The target is a DNA-binding helix-turn-helix protein from Leptospira, or possibly one domain of it. Its binding site combines a helical surface, where charged and hydrophobic side chains mingle, with a neighboring loop.

Target sequence: MDKDKRTRLKIILEYLKEEKGLNQGQVATMIGLTSGAVTKMLKNERAITNKTMLLFEHIHDISFEWFMSGFGEMILKKKGAIRSTDSNRELFQKILKRKGMIKLLESLLNLTDSQLSAVKNIVDNFKN

The binder is a nanobody, numbered sequentially along its chain, and it starts as: EVQLVESGGGLVQAGGSLRLSCVASGIDIEDNLMAWYRQPPGNERDWVATIFKKVKVYADSVKGRFTVSRDNAKNTLYLQMNSLEPEDTATYYCWDDKNSIWGQGTLVTVSS

Backbone model:
Amino acid sequence: MDKDKRTRLKIILEYLKEEKGLNQGQVATMIGLTSGAVTKMLKNERAITNKTMLLFEHIHDISFEWFMSGFGEMILKKKGAIRSTDSNRELFQKILKRKGMIKLLESLLNLTDSQLSAVKNIVDNFKN
Amino acid sequence: EVQLVESGGGLVQAGGSLRLSCVASGIDIEDNLMAWYRQPPGNERDWVATIFKKVKVYADSVKGRFTVSRDNAKNTLYLQMNSLEPEDTATYYCWDDKNSIWGQGTLVTVSS
Repeated sequence: MDKDKRTRLKIILEYLKEEKGLNQGQVATMIGLTSGAVTKMLKNERAITNKTMLLFEHIHDISFEWFMSGFGEMILKKKGAIRSTDSNRELFQKILKRKGMIKLLESLLNLTDSQLSAVKNIVDNFKN
Repeated sequence: EVQLVESGGGLVQAGGSLRLSCVASGIDIEDNLMAWYRQPPGNERDWVATIFKKVKVYADSVKGRFTVSRDNAKNTLYLQMNSLEPEDTATYYCWDDKNSIWGQGTLVTVSS
């Protein structure tokens, strides 16, 4: 299951080294991890969490969608695109600061599409 | 029409070499993230190698034996396979990430 994400992490690390001059320690430190944590991810000894993938998007411009799914472009669009961008950056910061939000998002990703729709309907009803 | 067409597969004895080609038409592959995958008979499709700009990354099982490269003038991706082993027997597929397309595959059979 995480084999494809580990492959994409290998690609990301080599890209950041060759194109940005960042070694694994620098990449890790910039997203609040140690180099050892990244090594454990590569060895399937530590999960690559949604928080980790969101941090790669925010800090290193690696598309969360590509990292998670393998589809789309690896690098966030170079120009003209709304980077996931001022509103998404603000959203991302709110997610990181909100206690329990990362864990909630991780739980939601385990749901089926129909289960997720049910959860969304419940949330929408709270807003009314 | 956009397509990727693999060629260069065939029957080879263990220890031999083959070069696979993937010719793109209808798209420009320069600097695209492109990859080789392989599907052994009766098994899942496995990642082999990726090229993106000047970056080349390999699966551990092929590192040191396989080399991915790209010729932008010919709009062609290559996979040089050396020191082939029977375990390398598979259908090899080319993938272009930007356009999300697969080639049709080329069969490589490595006999002992």

Every structure and every effect on binding described here comes from computation, not experiment. Each variant is built on and compared with the baseline, the best design so far. Mutations are always in the binder.

The first variant combines Phe52 to Trp in CDR2 with Asp97 to Tyr in CDR3. Phe52 rests against target Tyr15, Met74 and Ile75, while Asp97 hydrogen bonds to target Trp66. The predicted effect is strongly unfavorable, and no reliable complex emerges. Both replacements are larger, so either could crowd the interface.

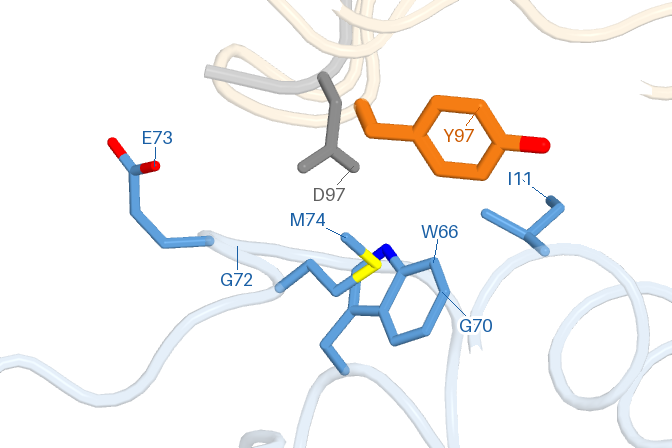
Asp97 to Tyr near target Trp66, Gly72 and Met74, with the old side chain gray, the new one orange and target residues blue. These views use one predicted model apiece and draw its polar contacts as dashes; some don't hold up in repeat predictions, and the text doesn't count them.

Next come Phe52 to Leu, Lys54 to Pro and Ser100 to Gly. Unlike the well-packed Phe52, Lys54 only grazes target Glu18 and Glu19, and Ser100 grazes target Gly72. Once these are introduced, the binder is predicted to become much weaker, with no dependable placement. Proline restricts a backbone and glycine loosens it, so the loops may change shape.

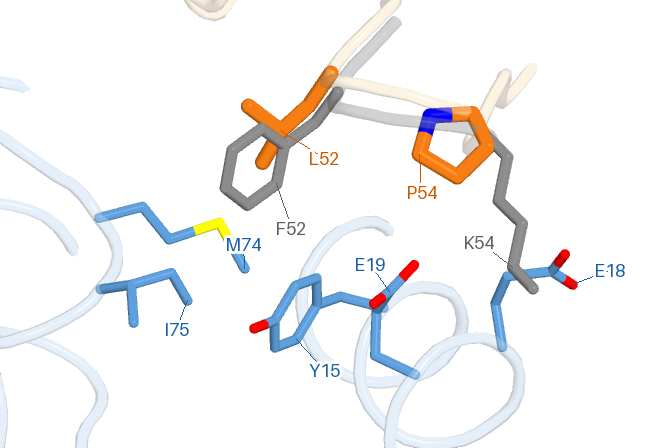
Phe52 to Leu and Lys54 to Pro beside target Tyr15, Glu19 and Met74.

Val57 to Ala trims a CDR2 residue lying against target Lys10, Ile11 and Glu14. This variant behaves in the model as a severely compromised binder, and its position is uncertain. Valine's two methyl groups probably provide packing against the helix that alanine cannot.

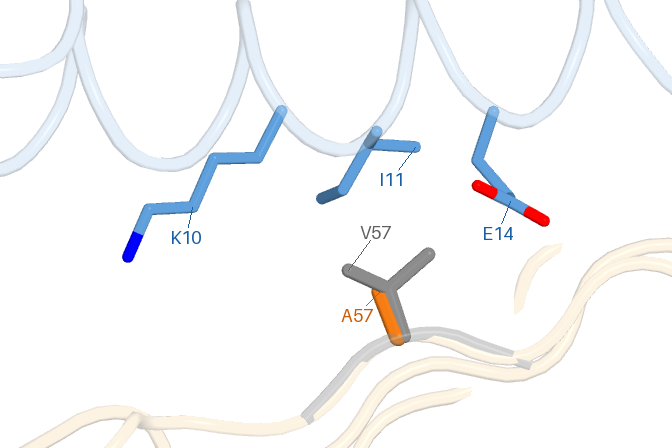
Val57 to Ala, overlaid on the baseline's pose, with target Lys10, Ile11 and Glu14.

Val55 to Arg and Val57 to Ile enlarge that same valine and a nearby one that contacts target Glu14, Tyr15 and Glu18. The computed verdict is very unfavorable, with no trustworthy arrangement of the chains. Arginine might seem suited to the glutamates, but the added bulk at either position may not fit.

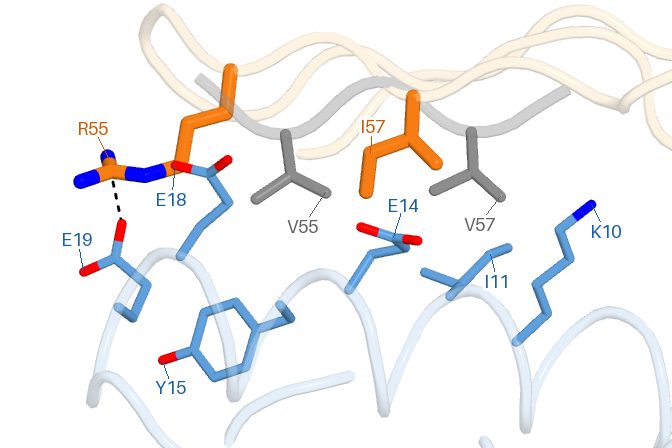
Val55 to Arg and Val57 to Ile along target Ile11, Glu14, Tyr15 and Glu18.

Phe52 to Leu, now alone, replaces the ring that meets target Tyr15, Met74 and Ile75. It is expected to come out behind the baseline. Leucine keeps only Tyr15, suggesting that in this setting it falls short of the target's loop.

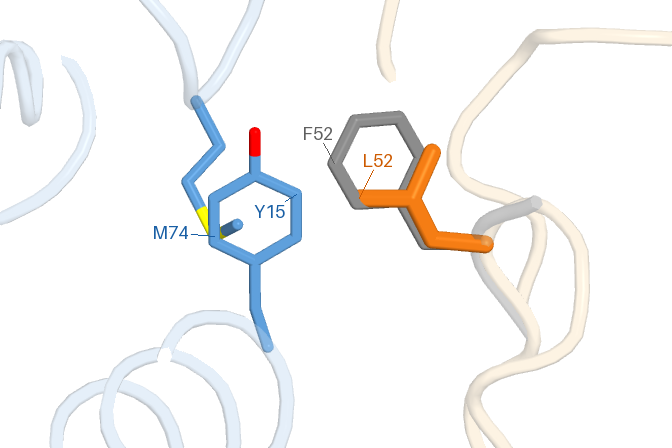
Phe52 to Leu near target Tyr15 and Met74, with the old binder overlaid on the new pose.

Another variant joins Lys54 to Asn, Val55 to Thr and Asp97 to Ser. The old residues respectively skim target Glu18 and Glu19, lie along target Glu14, Tyr15 and Glu18, and hydrogen bond to target Trp66. The prediction is enhanced binding, and this becomes the baseline.

The Asn54 backbone hydrogen bonds to target Glu19, while Thr55 retains Glu14 and Tyr15. Ser97 keeps the Trp66 bond and adds hydrogen bonds to the target backbone at Gly70 and Gly72. Nearby, binder Lys98 gains a salt bridge with target Glu73, and binder Ser100 settles against target Phe71. A small, neutral serine plausibly lets CDR3 approach more closely, though the three mutations share the credit.

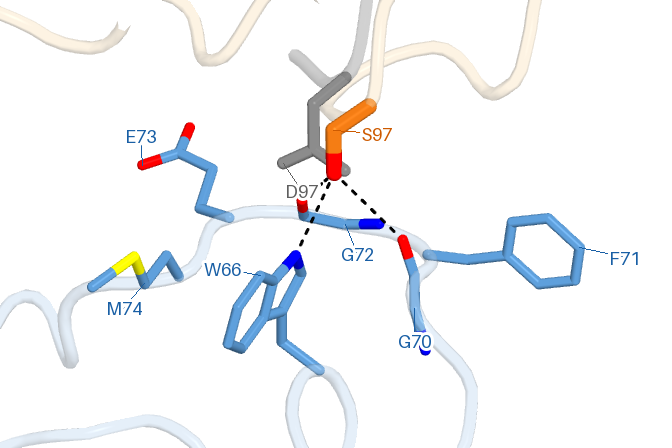
Asp97 to Ser among target Trp66, Gly70, Gly72 and Glu73.

Leu33 to Ile alters a CDR1 contact with target Trp66 and Met74, and Phe52 to Arg replaces the ring beside Tyr15, Met74 and Ile75. The modelled effect is highly unfavorable, leaving the complex poorly defined. A charge in this hydrophobic patch is a likely liability, and isoleucine's different branching may also matter.

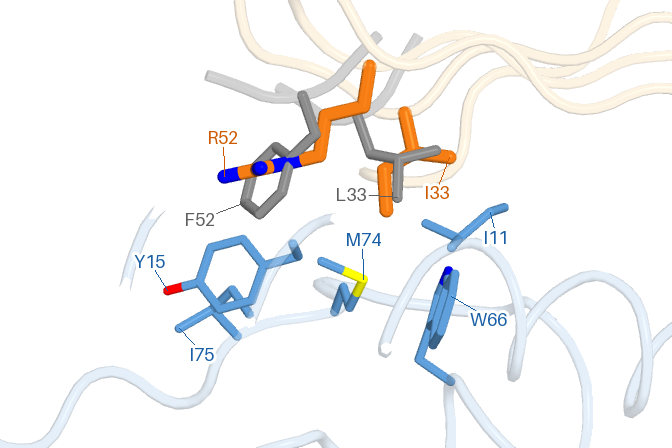
Leu33 to Ile and Phe52 to Arg around target Tyr15, Trp66 and Met74.

Val57 to Ile, by itself, adds one carbon against target Lys10, Ile11 and Glu14. With it, the binder is predicted to be far weaker. Isoleucine touches the same residues, but target Lys10 loses both its hydrogen bond to the binder's Tyr58 backbone and its salt bridge with binder Asp60. Given the alanine result, this spot appears sized for valine.

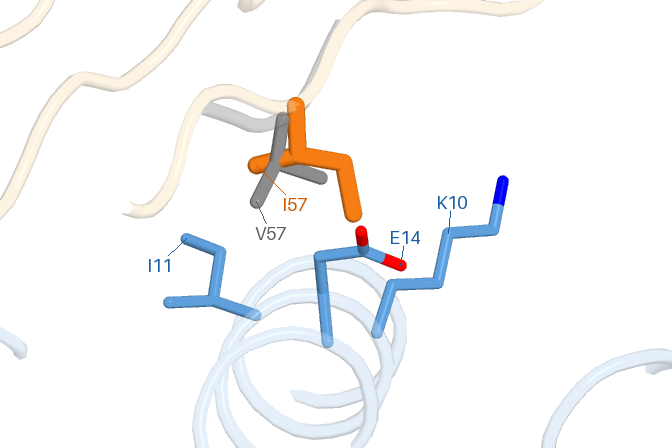
Val57 to Ile facing target Lys10, Ile11 and Glu14.

Thr55 to Arg, Ala59 to Glu and Ser97 to Leu arrive together. Thr55 contacts target Glu14 and Tyr15, Ala59 brushes target Lys10, and Ser97 bonds to target Trp66 and the loop backbone. The variant models as a badly compromised binder without a credible docking position. Leucine lacks serine's hydroxyl, and all three side chains grow, so several causes are possible.

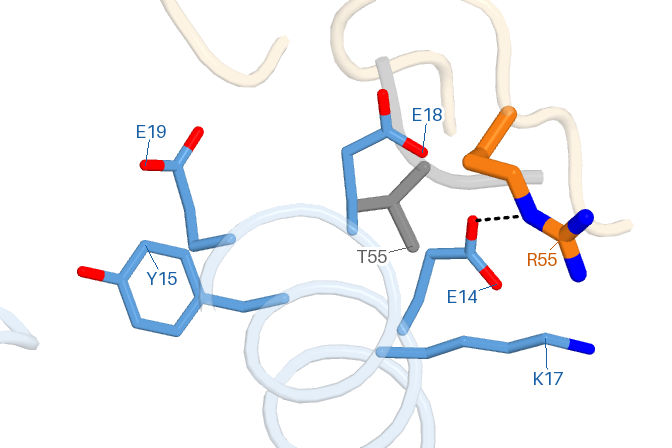
Thr55 to Arg near target Glu14, Tyr15, Glu18 and Glu19.

Phe52 to Leu returns on the current baseline, where the ring still touches target Tyr15, Met74 and Ile75. The predicted verdict is favorable, and the mutation is carried forward. Leucine now reaches both Tyr15 and Met74. Binder Thr55 also gains packing on target Glu18 and hydrogen bonds to Glu19 through its side chain and backbone. The smaller residue may let CDR2 settle where threonine can use its hydroxyl, which the earlier Val55 lacked. A mutation's value can depend on its neighbors.

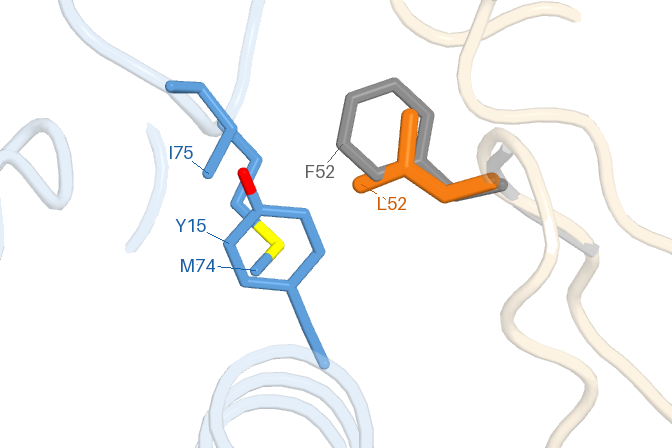
Phe52 to Leu beside target Tyr15, Met74 and Ile75.

Thr50 to Val changes a CDR2 contact with target Ile11, and Ser100 to Met changes one with target Phe71. The pair is expected to fall far behind the baseline. Both contacts persist, and binder Lys53 gains target Glu19, but binder Trp47 loses Ile11 and Thr55 loses its packing on Glu18. These more hydrophobic residues seem to shift the fit.

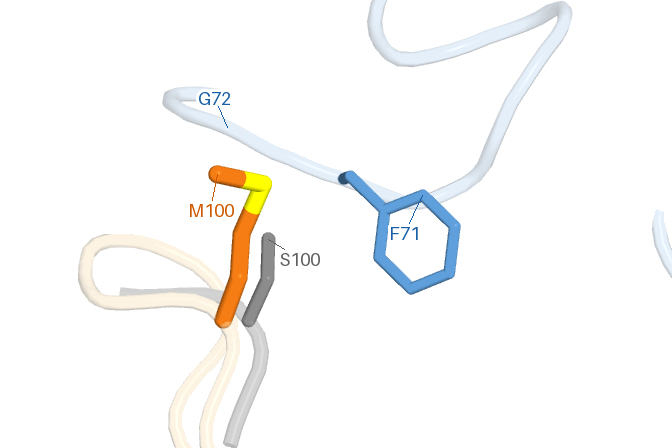
Ser100 to Met next to target Phe71 and Gly72.

Leu33 to Met, Ser97 to Lys and Ser100 to Tyr alter, respectively, the packing on target Trp66 and Met74, the hydrogen bonds to Trp66 and the loop, and the contact with Phe71. The computed call is greatly reduced binding, with no convincing complex. Lysine may be too long for serine's place, although its effect is not isolated.

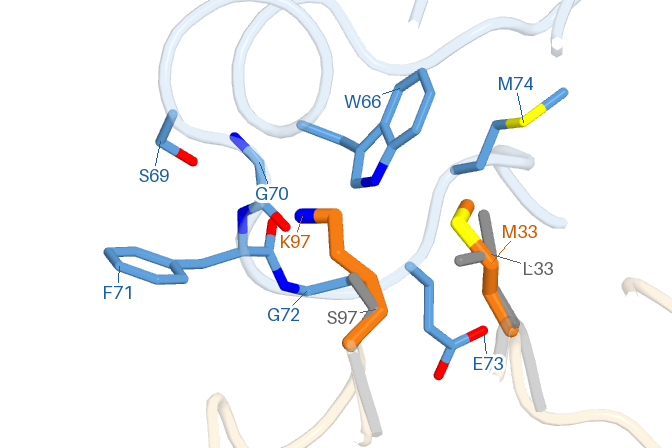
Ser97 to Lys and Leu33 to Met, overlaid on the baseline's pose, near target Trp66, Gly72 and Met74.

Ser100 to Ala removes the hydroxyl from a residue touching target Phe71. The predicted effect is about neutral, and the baseline stays. Alanine maintains the contact, so the hydroxyl apparently contributes little.

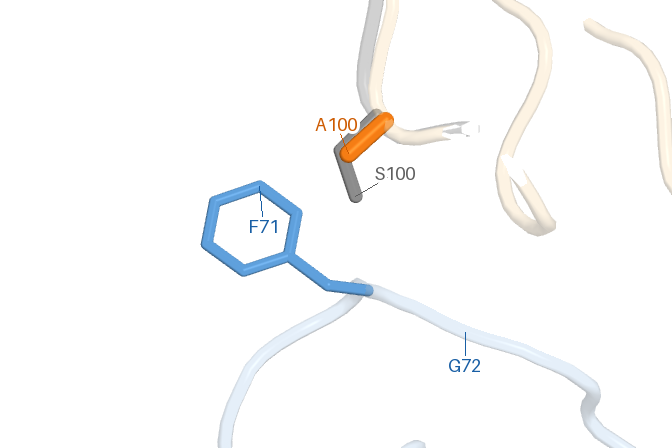
Ser100 to Ala beside target Phe71 and Gly72.

Asn54 to Arg changes a residue whose backbone bonds to target Glu19, while Ser97 to Asp restores the original residue at Trp66 and the target's loop. With both, the modelled binder becomes weaker. Arg54 adds packing and a salt bridge with Glu19, plus a hydrogen bond to the target's Glu18 backbone, but Asp97 keeps only the Trp66 bond. Losing the loop's hydrogen bonds probably outweighs the gains.

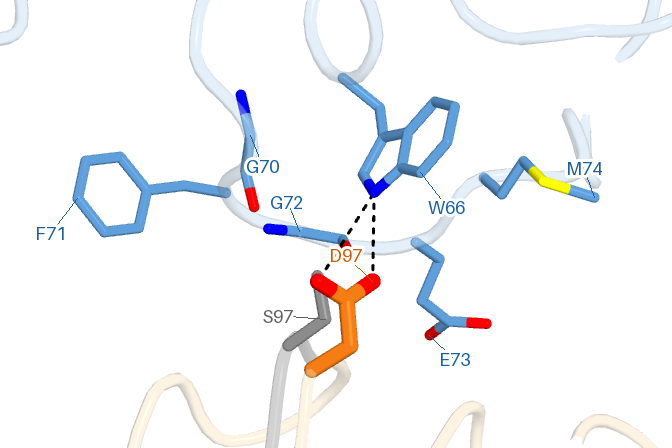
Ser97 to Asp facing target Trp66, Gly70 and Gly72.

Lys56 to Arg modifies a marginal CDR2 contact with target Glu14, alongside Ser100 to Asn at target Phe71. This variant is predicted to be an improved binder and becomes the baseline. Both new residues make the same contacts as before. Binder Trp95 gains packing on target Gly70, while Ser97 loses its bond to that glycine. This exchange does not clearly explain the improvement.

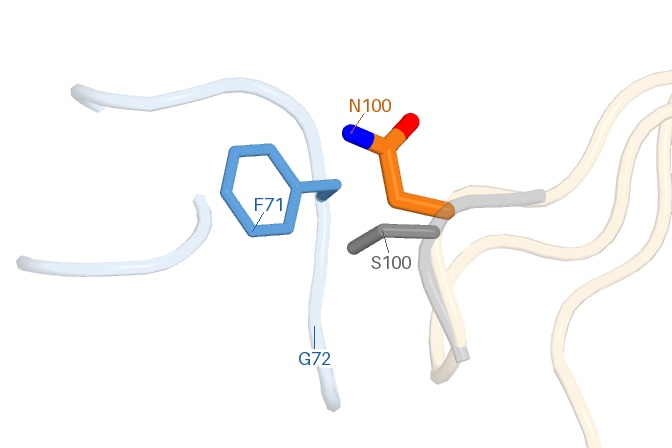
Ser100 to Asn next to target Phe71 and Gly72.

Arg56 to Phe and Tyr58 to Met replace one residue that grazes target Glu14 and another whose backbone bonds to target Lys10. The computed verdict is unfavorable. Both interactions survive, but binder Thr55 loses its packing on Glu18. Removing a positive charge near an acidic surface may contribute, as may a shift in CDR2.

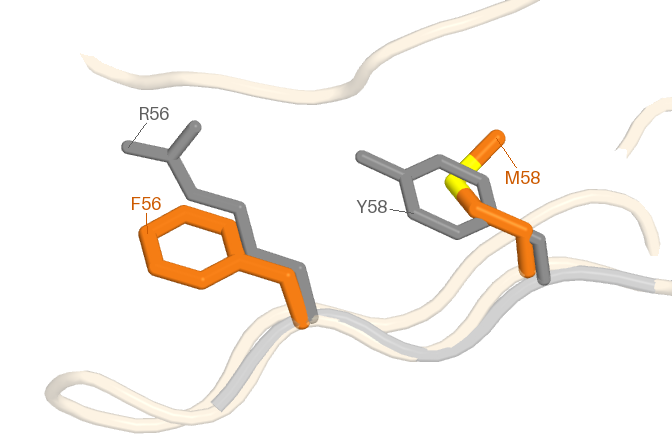
Tyr58 to Met and Arg56 to Phe, with the old binder overlaid on the new pose and no target residue close enough to draw.

Thr55 to His replaces a residue that nestles against target Glu14, Tyr15 and Glu18 and hydrogen bonds to Glu19. It is expected to land far behind the baseline, and the model cannot place it reliably. As the arginine variants also suggest, this position seems to have little room for a large side chain.

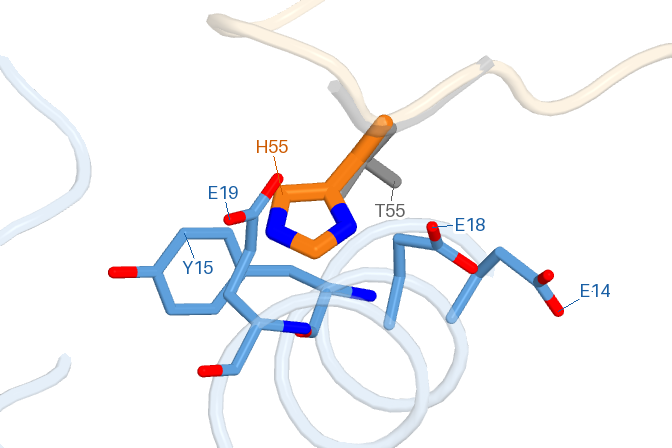
Thr55 to His, overlaid on the baseline's pose, among target Glu14, Tyr15, Glu18 and Glu19.

Asn54 to Asp puts a negative charge on the residue whose backbone bonds to target Glu19. The prediction is sharply reduced binding. Asp54 sits near Glu19 without that bond, and binder Thr55 loses its Glu18 packing and its backbone bond to Glu19. Ser97 regains its bond to target Gly70, but repulsion between the carboxylates probably dominates.

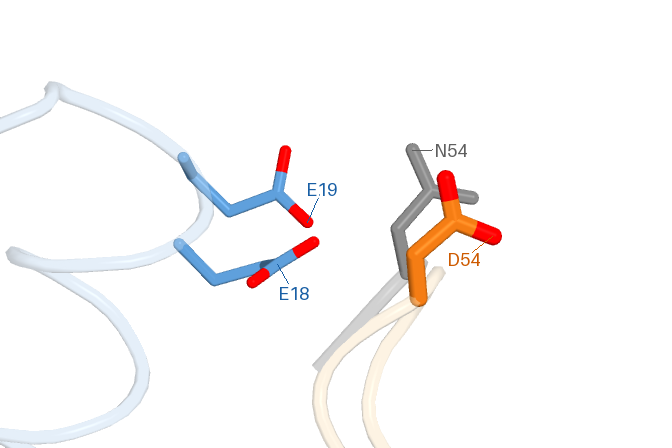
Asn54 to Asp near target Glu18 and Glu19.

The best design carries Phe52 to Leu, Lys54 to Asn, Val55 to Thr, Lys56 to Arg, Asp97 to Ser and Ser100 to Asn. It is predicted to bind far better than the start, with a confidently modelled interface.

Final sequence: EVQLVESGGGLVQAGGSLRLSCVASGIDIEDNLMAWYRQPPGNERDWVATILKNTRVYADSVKGRFTVSRDNAKNTLYLQMNSLEPEDTATYYCWDSKNNIWGQGTLVTVSS

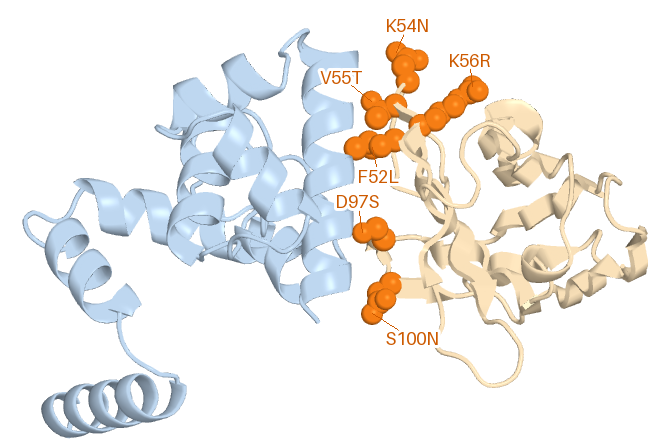
The final complex, with the target pale blue, the binder pale orange and the side chains that differ from the start as orange spheres.

Along the target's helical surface, the predictions favor a close fit from compact side chains. Binder Val57 lies against Lys10, Ile11 and Glu14, supported by Trp47 and Thr50 on Ile11 and by Asp60 and the Tyr58 backbone at Lys10. The acidic stretch around target Glu18 and Glu19 suits neutral, polar Asn54 and Thr55. The target's hydrophobic Tyr15, Trp66 and Met74 are covered by Leu33 and Leu52, with the latter favored only once Asn54, Thr55 and Ser97 are present.

At the target's loop, the predictions favor a small hydrogen-bonding residue at binder position 97, Lys98 paired with Glu73, and Trp95 with a modestly sized residue 100 against Phe71. They disfavor a negative charge at 54, bulk at 55, and either shrinking or enlarging Val57. Large residues at 52 and 97 also look risky, though they appear only alongside other mutations.